An antibody Fv against an actinomycete discoidin domain

The surface this antibody covers is a patch of short strands and loops on a discoidin domain-containing protein from Actinomycetes. It offers glycine-rich stretches of accessible backbone, a tryptophan beside a proline, and scattered polar and charged side chains.

Target sequence: MYSVSRANDADPNSYWESANNAFPQSLGADLGSQTTVSRLVLRLPAGWGARTETLSVLTSTDGNSWSTAKASAGYGFDPATGNTVTVTFPATSARHLRVTFTGNTGWPAAQLSDIQAYAS

Starting heavy and light variable domains: VH: EVQLVESGGGLVKPGGSLKLSCAASGFTFSRNEMSWVRQSPEKRLEWVAEVNPSDSNKYYPDTLTGRFTISRDNAKNTLYLEMTSLRSEDTAMYYCASQEGTKQYWGQGTLVTVSA VL: DIVMTQSPSSLAVSVGEKVTMSCRSSQSLLTEDGLYNVLAWFQQKPGQSPKMLIYWASKRASGVPDRFTGSGSGTDFTLTISSVQAEDLAVYYCKQEWYPHTFGGGTKLEIK

Predicted structure:
């Protein structure tokens, strides 16, 4: 089954970064419509050094009430595999995604280049 | 071939200032985080500063905050470290470092000596 | 800050021998999910700057010979050189990459 994908922008080398030393920090994405989601693919720029980011995934249908789709865990972004991680969780219907960060070993702030969401 | 070349080291009295430079070539400088690491005469390594690709975000150990400033000029492919209120414990070889892909690059270092 | 302690401070071996050296951290370097140890190993040959050998405790950096192996978890880590070569003469450092990043004091490897 093919995935539903949402990119923050077209430039794989651009990224969002939060304020230093201000965890927790969150980044949201709007899927445009209510969609079944069970998997996110998260990316950092491919040339960056290896780091782990501690994050959770929340979903919402209305942007106001949020449910935890994936509890907080550490994820390794490795340039050897393109600085790409996959987060899987039980399928849920959502329009809005929130990735909430609590740690990063590569920089003292949350960082993310891309979010893609998939139904399977 | 990636090259990182530090310069600007020298002998300085306590309380003095120096500005180090690191000229970079052979990789896409503007896309990568850059850092400074120093090595004392006793060979102890200490991470000193890091700057994000756009020069908009910077990080320092608490003990160096307010005395050292990292910056970069992406048009010139050059990284800087401005050091003020220098102390004898700042005596070290100062290296710039970066990573591109799975490879980490370090310069040869520039020596800073802080002595009365 | 996390204190990194390396041992021995120095050792000498002949070419072809196996070498192990230890790195211990004052607190666990493991991520909360138990999957990653945030530790790197560096080699510094005489007159040169450091070069990364291992990241995440056991992953070999690009271009590093497979005789170099990192192992361990939590607070206790080991770098092993399975068959020492003459060019392995160096000081070896471990580095933890939680914030703030800190290095161990180094292990000097000499070739007899």
């Amino acid at each position: 089954m093919y995935s539903v994908s949402r990119a923050n922008d077209a430039d794989p080398n651009s990224y969002w970064e939060s304020a230093n030393n201000a965890f927790p920090q969150s980044l949201g994405a709007d899927l445009g419509s209510q969609t079944t989601v069970s998997r996110l693919v998260l990316r950092l720029p491919a040339g960056w050094g290896a780091r782990t980011e501690t994050l959770s995934v929340l979903t919402s249908t209305d942007g106001n009430s949020w449910s935890t789709a994936k509890a907080s865990a550490g994820y390794g972004f490795d340039p050897a595999t393109g600085n790409t991680v996959t987060v899987t969780f039980p399928a849920t219907s959502a329009r809005h995604l929130r990735v909430t960060f609590t740690g990063n070993t590569g920089w003292p702030a949350a960082q993310l280049s891309d979010i893609q969401a998939y139904a399977s | 071939e990636v090259q990182l070349v530090e310069s600007g080291g020298g002998l300085v009295k306590p309380g003095g200032s120096l500005k180090l430079s690191c000229a970079a070539s052979g990789f896409t400088f503007s896309r990568n985080e850059m850092s400074w690491v120093r090595q004392s005469p006793e060979k102890r390594l200490e991470w000193v500063a890091e700057v994000n690709p756009s020069d908009s975000n910077k990080y320092y150990p608490d003990t160096l905050t307010g005395r050292f400033t990292i910056s970069r000029d992406n048009a010139k492919n050059t990284l800087y470290l401005e050091m003020t209120s220098l102390r004898s414990e700042d005596t070290a070889m100062y290296y710039c470092a970066s990573q591109e892909g799975t490879k980490q690059y370090w310069g040869q270092g520039t020596l800073v000596t802080v002595s009365a | 800050d996390i204190v990194m302690t390396q041992s021995p401070s120095s050792l000498a071996v002949s070419v072809g021998e196996k070498v192990t050296m230890s790195c211990r951290s004052s607190q666990s370097l493991l991520t909360e999910d138990g999957l990653y140890n945030v530790l790197a190993w560096f080699q510094q040959k005489p007159g040169q700057s450091p070069k990364m050998l291992i990241y995440w405790a056991s992953k070999r950096a690009s271009g590093v010979p497979d005789r170099f192996t990192g192992s361990g978890s939590g607070t206790d880590f080991t770098l092993t050189i399975s068959s020492v070569q003459a060019e392995d003469l160096a000081v070896y450092y471990c580095k933890q990459e939680w914030y703030p990043h800190t290095f161990g004091g180094g292990t000097k490897l000499e070739i007899k």

Numbering runs sequentially along each chain. Antibody residues are marked heavy or light, and all others belong to the target. The structures are models, so every effect on binding is a prediction rather than a measurement. Each candidate is built on and compared with the template, the best design so far.

Q: Heavy Glu100, in CDR-H3, only grazes Gly47. What does heavy E100Q do?

A: Predicted binding is about the same, and the template stays. Glutamine is just as distant a neighbour of Gly47, while light Tyr99 loses its packing against Thr105. The negative charge seems to matter little at a position with so little contact.

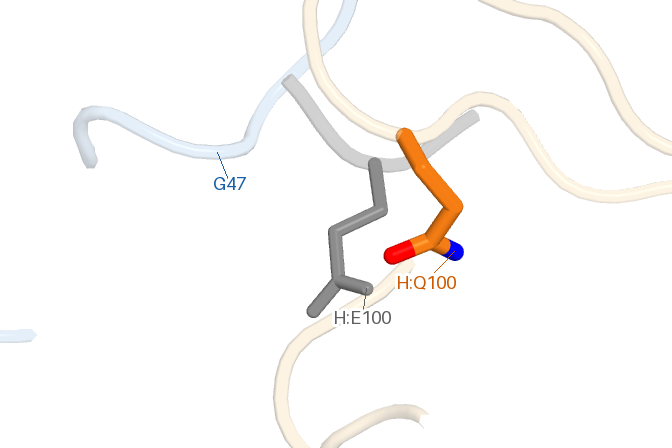
Heavy E100Q beside Gly47, with the old side chain gray, the new one orange and target residues blue. These views use one predicted model apiece and draw its polar contacts as dashes; only those that persist from model to model count as bonds in the text.

Q: Light Tyr36, in CDR-L1, lies against Thr52, Tyr75 and Gly76 and hydrogen-bonds to the Gly76 backbone. How does light Y36A fare?

A: It is a poorer predicted binder and is set aside. Alanine scarcely reaches Thr52. Light Asp33 also loses its hydrogen bond to the Gly74 backbone, and light Trp56 its packing on Thr52. Glycine leaves a strand open to a flat ring, so the tyrosine probably both covers this surface and steadies its neighbours.

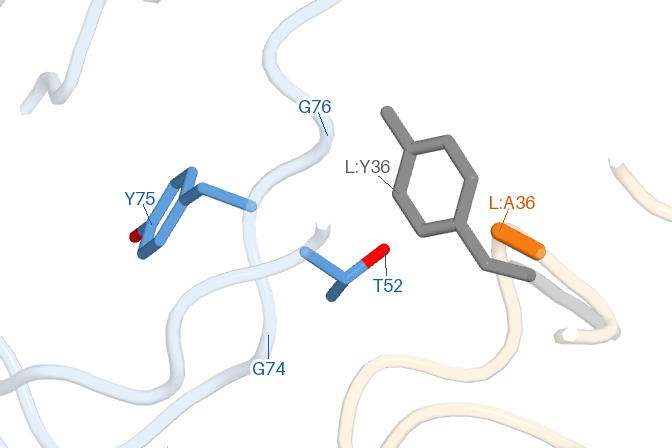
Light Y36A with Thr52, Gly74, Tyr75 and Gly76.

Q: Heavy Glu100 still just brushes Gly47. What happens with heavy E100H?

A: The candidate is level with the template in predicted binding and is not adopted. Histidine makes the same marginal contact. An acid, an amide and an imidazole all perform alike, suggesting that this side chain contributes little.

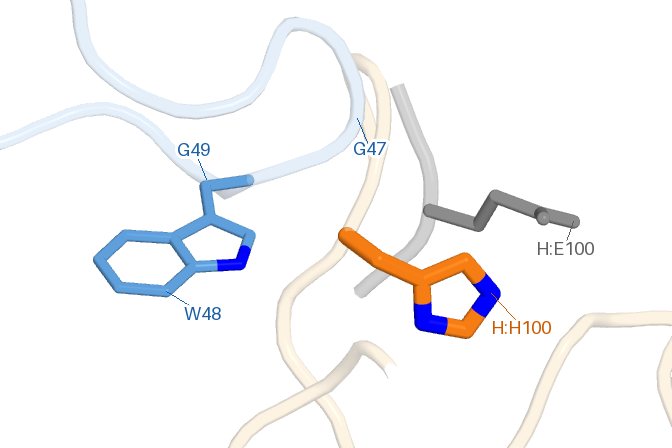
Heavy E100H near Gly47, Trp48 and Gly49.

Q: Light Tyr99, in CDR-L3, packs along Thr105, Gly106, Trp107 and Pro108, with hydrogen bonds to the backbone of Gly106 and Trp107. What follows from light Y99W?

A: The result is a better predicted binder, which becomes the template. Tryptophan keeps the packing on Gly106, Trp107 and Pro108 and now hydrogen-bonds to the Thr105 backbone instead. Its broader ring likely suits the tryptophan and proline surface while still offering a hydrogen-bond donor.

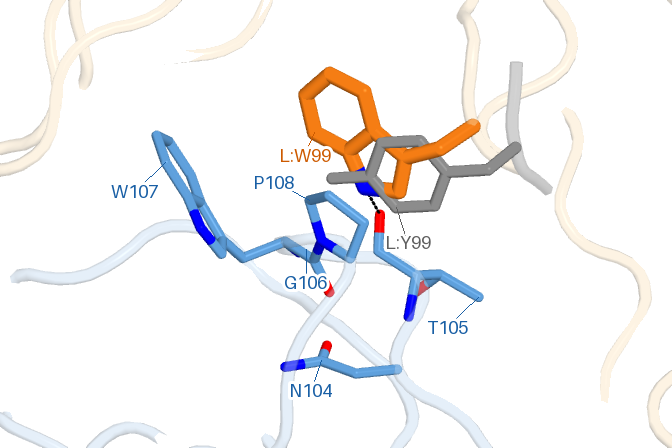
Light Y99W against the loop from Asn104 to Pro108.

Q: Heavy Gln99, in CDR-H3, rests on Gly49. What is the effect of heavy Q99E?

A: This gives a better predicted binder and is carried forward. Glutamate rests on Gly49 as glutamine did, and the changes appear in the other chain. Light Thr31 gains packing on Thr54, light Glu32 on Ser72, and light Trp99 adds a hydrogen bond to the Asn104 backbone. Light Tyr55 loses packing on Asp78, and light Trp56 on Phe77. The Fv may settle a little differently, but the local contact does not explain the gain.

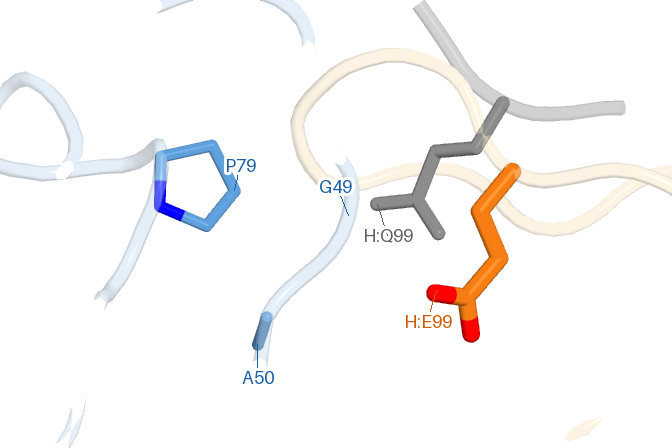
Heavy Q99E with Gly49, Ala50 and Pro79.

Q: Heavy Asn32 grazes Gly47 and Trp48. Heavy Glu33 forms a salt bridge with Arg51, hydrogen-bonds to Gln111 and packs on Trp107, as heavy Asn52 also does. Light His101 hydrogen-bonds to the Thr105 backbone. How does heavy N32R/heavy E33D/heavy N52Y/light H101E compare?

A: It is a far poorer predicted binder and is dropped. The model cannot place it reliably, so its contacts are unknown. A shorter acid might miss Arg51, or tyrosine might crowd Trp107, but no single substitution can be blamed.

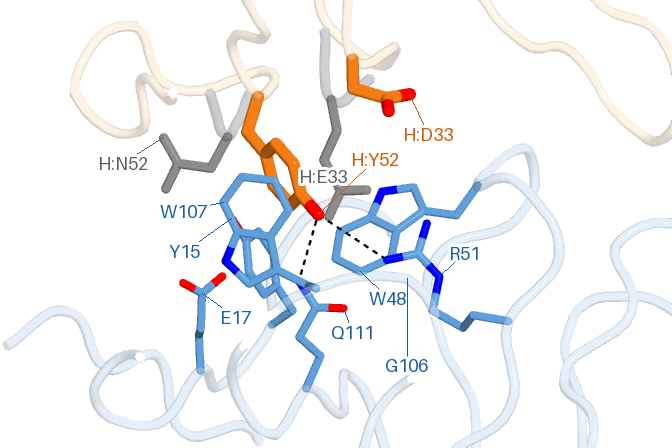
Heavy N52Y and heavy E33D among Tyr15, Glu17, Trp48, Arg51, Gly106, Trp107 and Gln111.

Q: Heavy Gly101, in CDR-H3, makes a backbone-to-backbone hydrogen bond with Gly47. What comes of heavy G101L?

A: The candidate is a poorer predicted binder, so glycine stays. Leucine preserves the hydrogen bond and adds packing on Gly47, while light Glu32 loses packing on Ser72. The contacts give no clear cause, though the loop may need glycine's flexibility where the two backbones meet.

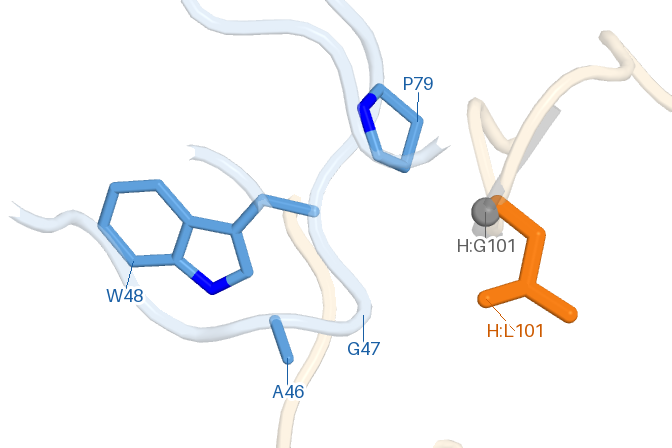
Heavy G101L near Ala46, Gly47, Trp48 and Pro79.

Q: Heavy Tyr59, in CDR-H2, packs against Asn21 and Pro108 and hydrogen-bonds to Asn21. Where does heavy Y59T land?

A: A poorer predicted binder results, leaving the template unchanged. Threonine touches Trp107 and Pro108 but loses Asn21 entirely. Elsewhere some packing is gained, including heavy Asn57 on Glu17, while light Thr31 leaves Thr54 and light His101 loses its bond to Thr105. Tyrosine's length probably lets it cover the proline and reach the asparagine at once.

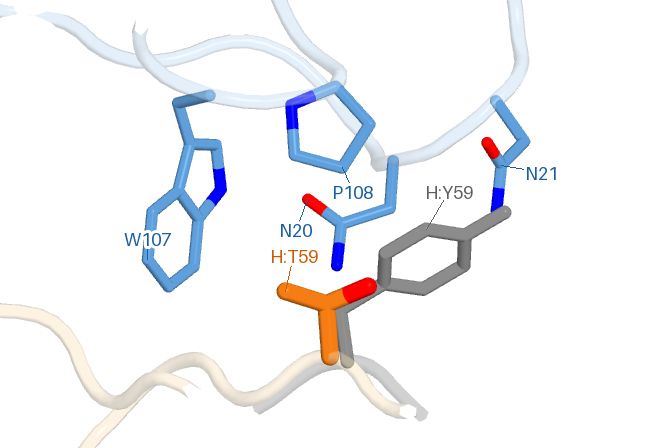
Heavy Y59T with Asn20, Asn21, Trp107 and Pro108.

Q: Light Glu97, in CDR-L3, makes only glancing contact with Thr105. What does light E97D bring?

A: Predicted binding hardly moves, and the substitution is not kept. Aspartate packs on Thr105, but light His101 loses its hydrogen bond to that residue's backbone. The two effects may cancel.

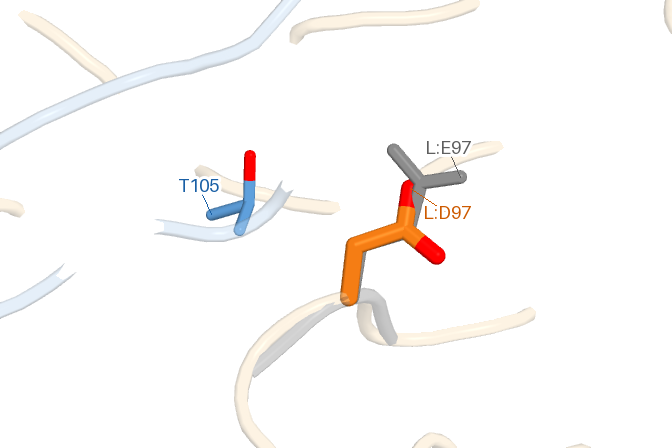
Light E97D beside Thr105.

Q: Heavy Asn52 packs on Trp107. Light Tyr36 covers Thr52 and Gly74 through Gly76, bonding to the Gly76 backbone. Light Tyr55, in the framework, touches Ala50, and light Glu97 skims Thr105. What about heavy N52D/light Y36R/light Y55N/light E97Q?

A: This combination is a much poorer predicted binder and is discarded. No dependable bound arrangement emerges. Losing the light Tyr36 ring is a plausible contributor, given the alanine result, but the four effects cannot be separated.

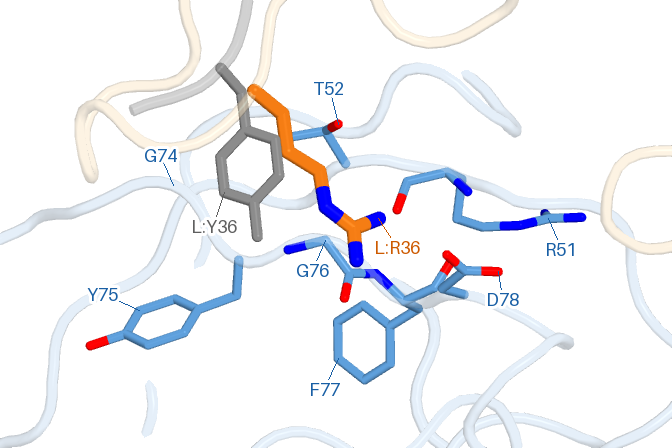
Light Y36R, laid onto the template's pose, with Arg51, Thr52 and Gly74 through Asp78.

Q: Heavy Arg31, in CDR-H1, packs on Asn13 and hydrogen-bonds to Trp48 through its own backbone. How does heavy R31K do?

A: There is essentially no change in predicted binding, and arginine remains. Lysine reproduces both contacts, presumably because it is also long and basic and a backbone bond needs no particular side chain.

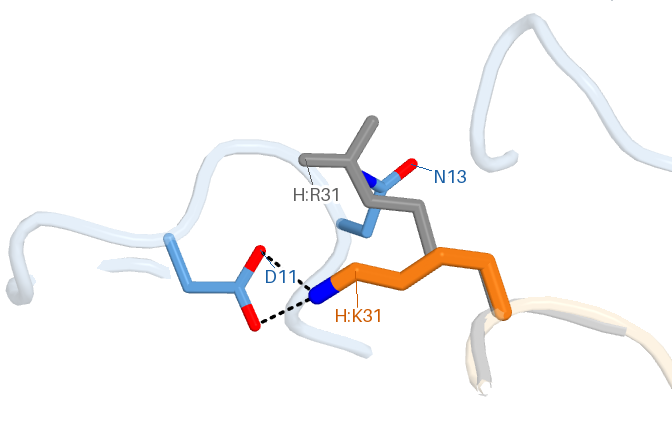
Heavy R31K near Asp11 and Asn13.

Q: Heavy Asn32 brushes Gly47 and Trp48, and heavy Glu99 rests on Gly49. Light Glu32 packs on and hydrogen-bonds to Ser72. Light Trp99 covers Thr105 through Pro108 and bonds to the Asn104 and Thr105 backbone. What results from heavy N32L/heavy E99Q/light E32D/light W99Y?

A: The design is a far poorer predicted binder and is not retained. The two heavy-chain replacements touch what their predecessors did. Light Asp32 has no stable target contact, and light Tyr99 keeps Gly106 through Pro108, bonding to the Gly106 backbone, but gives up Asn104 and Thr105. Light Thr31 shifts from Thr54 and Gly74 to Thr52, where light Trp56 loses a hydrogen bond. Reversing both earlier gains likely hurts, and aspartate may be too short for Ser72, but the individual shares are unknown.

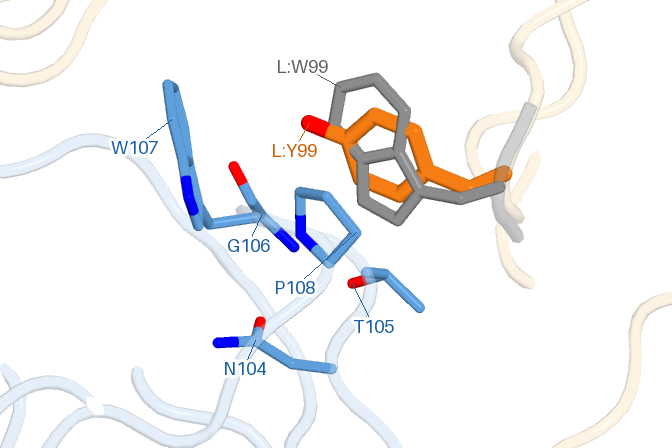
Light W99Y along the loop from Asn104 to Pro108.

Q: Heavy Glu33 engages Arg51, Trp107 and Gln111. Heavy Asn57 hydrogen-bonds to Glu17 and Asn20 and packs on Trp107. Heavy Thr102 lies on Pro79 and Ala80, and light Glu97 grazes Thr105. How does heavy E33S/heavy N57L/heavy T102S/light E97I perform?

A: It too is a much poorer predicted binder, and the template stands. Its placement is too uncertain to read contacts from. Leucine cannot make asparagine's side-chain hydrogen bonds, and serine may not reach Arg51, though neither explanation is tested alone.

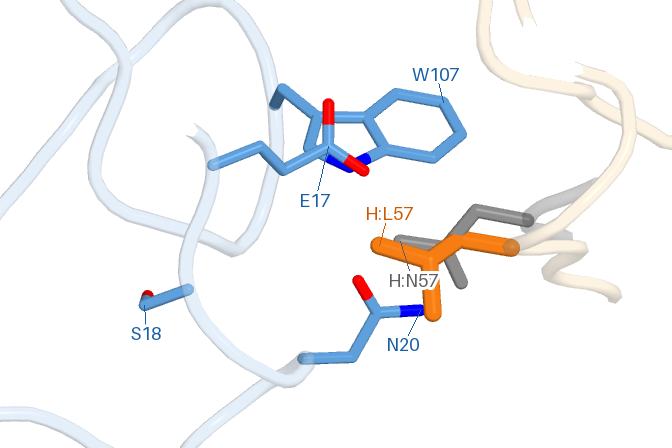
Heavy N57L with Glu17, Ser18, Asn20 and Trp107.

Q: Heavy Asn32 barely meets Gly47 and Trp48. Heavy Glu33 pairs with Arg51, bonds to Gln111 and packs on Trp107. Light Leu35 has no consistent target contact, and light Glu97 skims Thr105. What is the outcome of heavy N32L/heavy E33Q/light L35K/light E97D?

A: The candidate is a better predicted binder and becomes the template. Heavy Leu32 packs on Trp48. Heavy Gln33 trades its predecessor's contacts for hydrogen bonds to Arg51 and the Gly106 backbone, which suits an amide that can both accept and donate. Light Lys35 just brushes Gly74, and light Asp97 packs on Thr105. Light Tyr55 leaves Ala50, and light His101 loses its Thr105 bond. Light E97D alone made little difference, and heavy N32L also appeared in a much poorer candidate, so the credit belongs to the set.

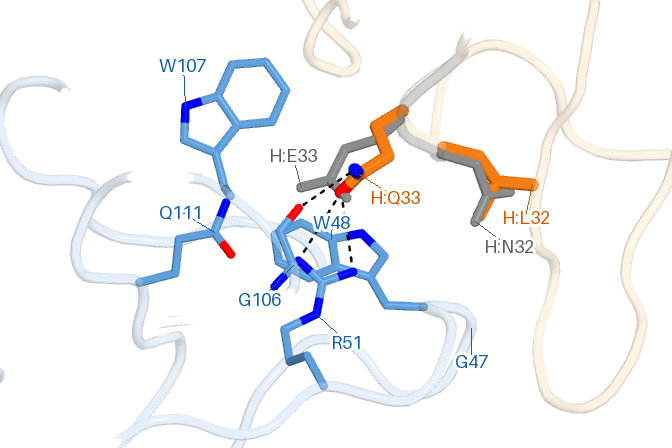
Heavy E33Q and heavy N32L with Gly47, Trp48, Arg51, Gly106, Trp107 and Gln111.

This template is the best design overall, a far better predicted binder than the start, with a confidently modelled interface. It carries heavy N32L/E33Q/Q99E and light L35K/E97D/Y99W.

Final sequences: VH: EVQLVESGGGLVKPGGSLKLSCAASGFTFSRLQMSWVRQSPEKRLEWVAEVNPSDSNKYYPDTLTGRFTISRDNAKNTLYLEMTSLRSEDTAMYYCASEEGTKQYWGQGTLVTVSA VL: DIVMTQSPSSLAVSVGEKVTMSCRSSQSLLTEDGKYNVLAWFQQKPGQSPKMLIYWASKRASGVPDRFTGSGSGTDFTLTISSVQAEDLAVYYCKQDWWPHTFGGGTKLEIK

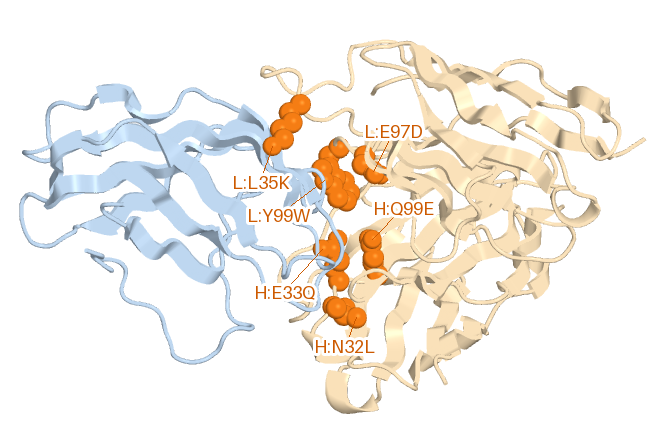
The final complex, with the target pale blue, the binder pale orange and side chains that differ from the start as orange spheres.

The predictions favor aromatic side chains that pack and hydrogen-bond at once: tryptophan at light 99 along Asn104 through Pro108, tyrosine at light 36 over Thr52 and Gly74 through Gly76, and tyrosine at heavy 59 between Asn21 and Pro108. In CDR-H3 they favor glutamate at heavy 99 and glycine at heavy 101.

With less direct support, they favor a long polar side chain at heavy 33 for Arg51, where the salt bridge appears dispensable, along with asparagine at heavy 57 for Glu17 and Asn20 and glutamate at light 32 for Ser72. Light Trp56 on Ala50 and Gly76, and light Lys59 paired with Asp78, also support the modelled interface but are never varied. Heavy 100, heavy 31 and light 97 tolerate the single substitutions tried. The models argue against shrinking the two tyrosines, adding bulk at heavy 101, or replacing several well-engaged residues together.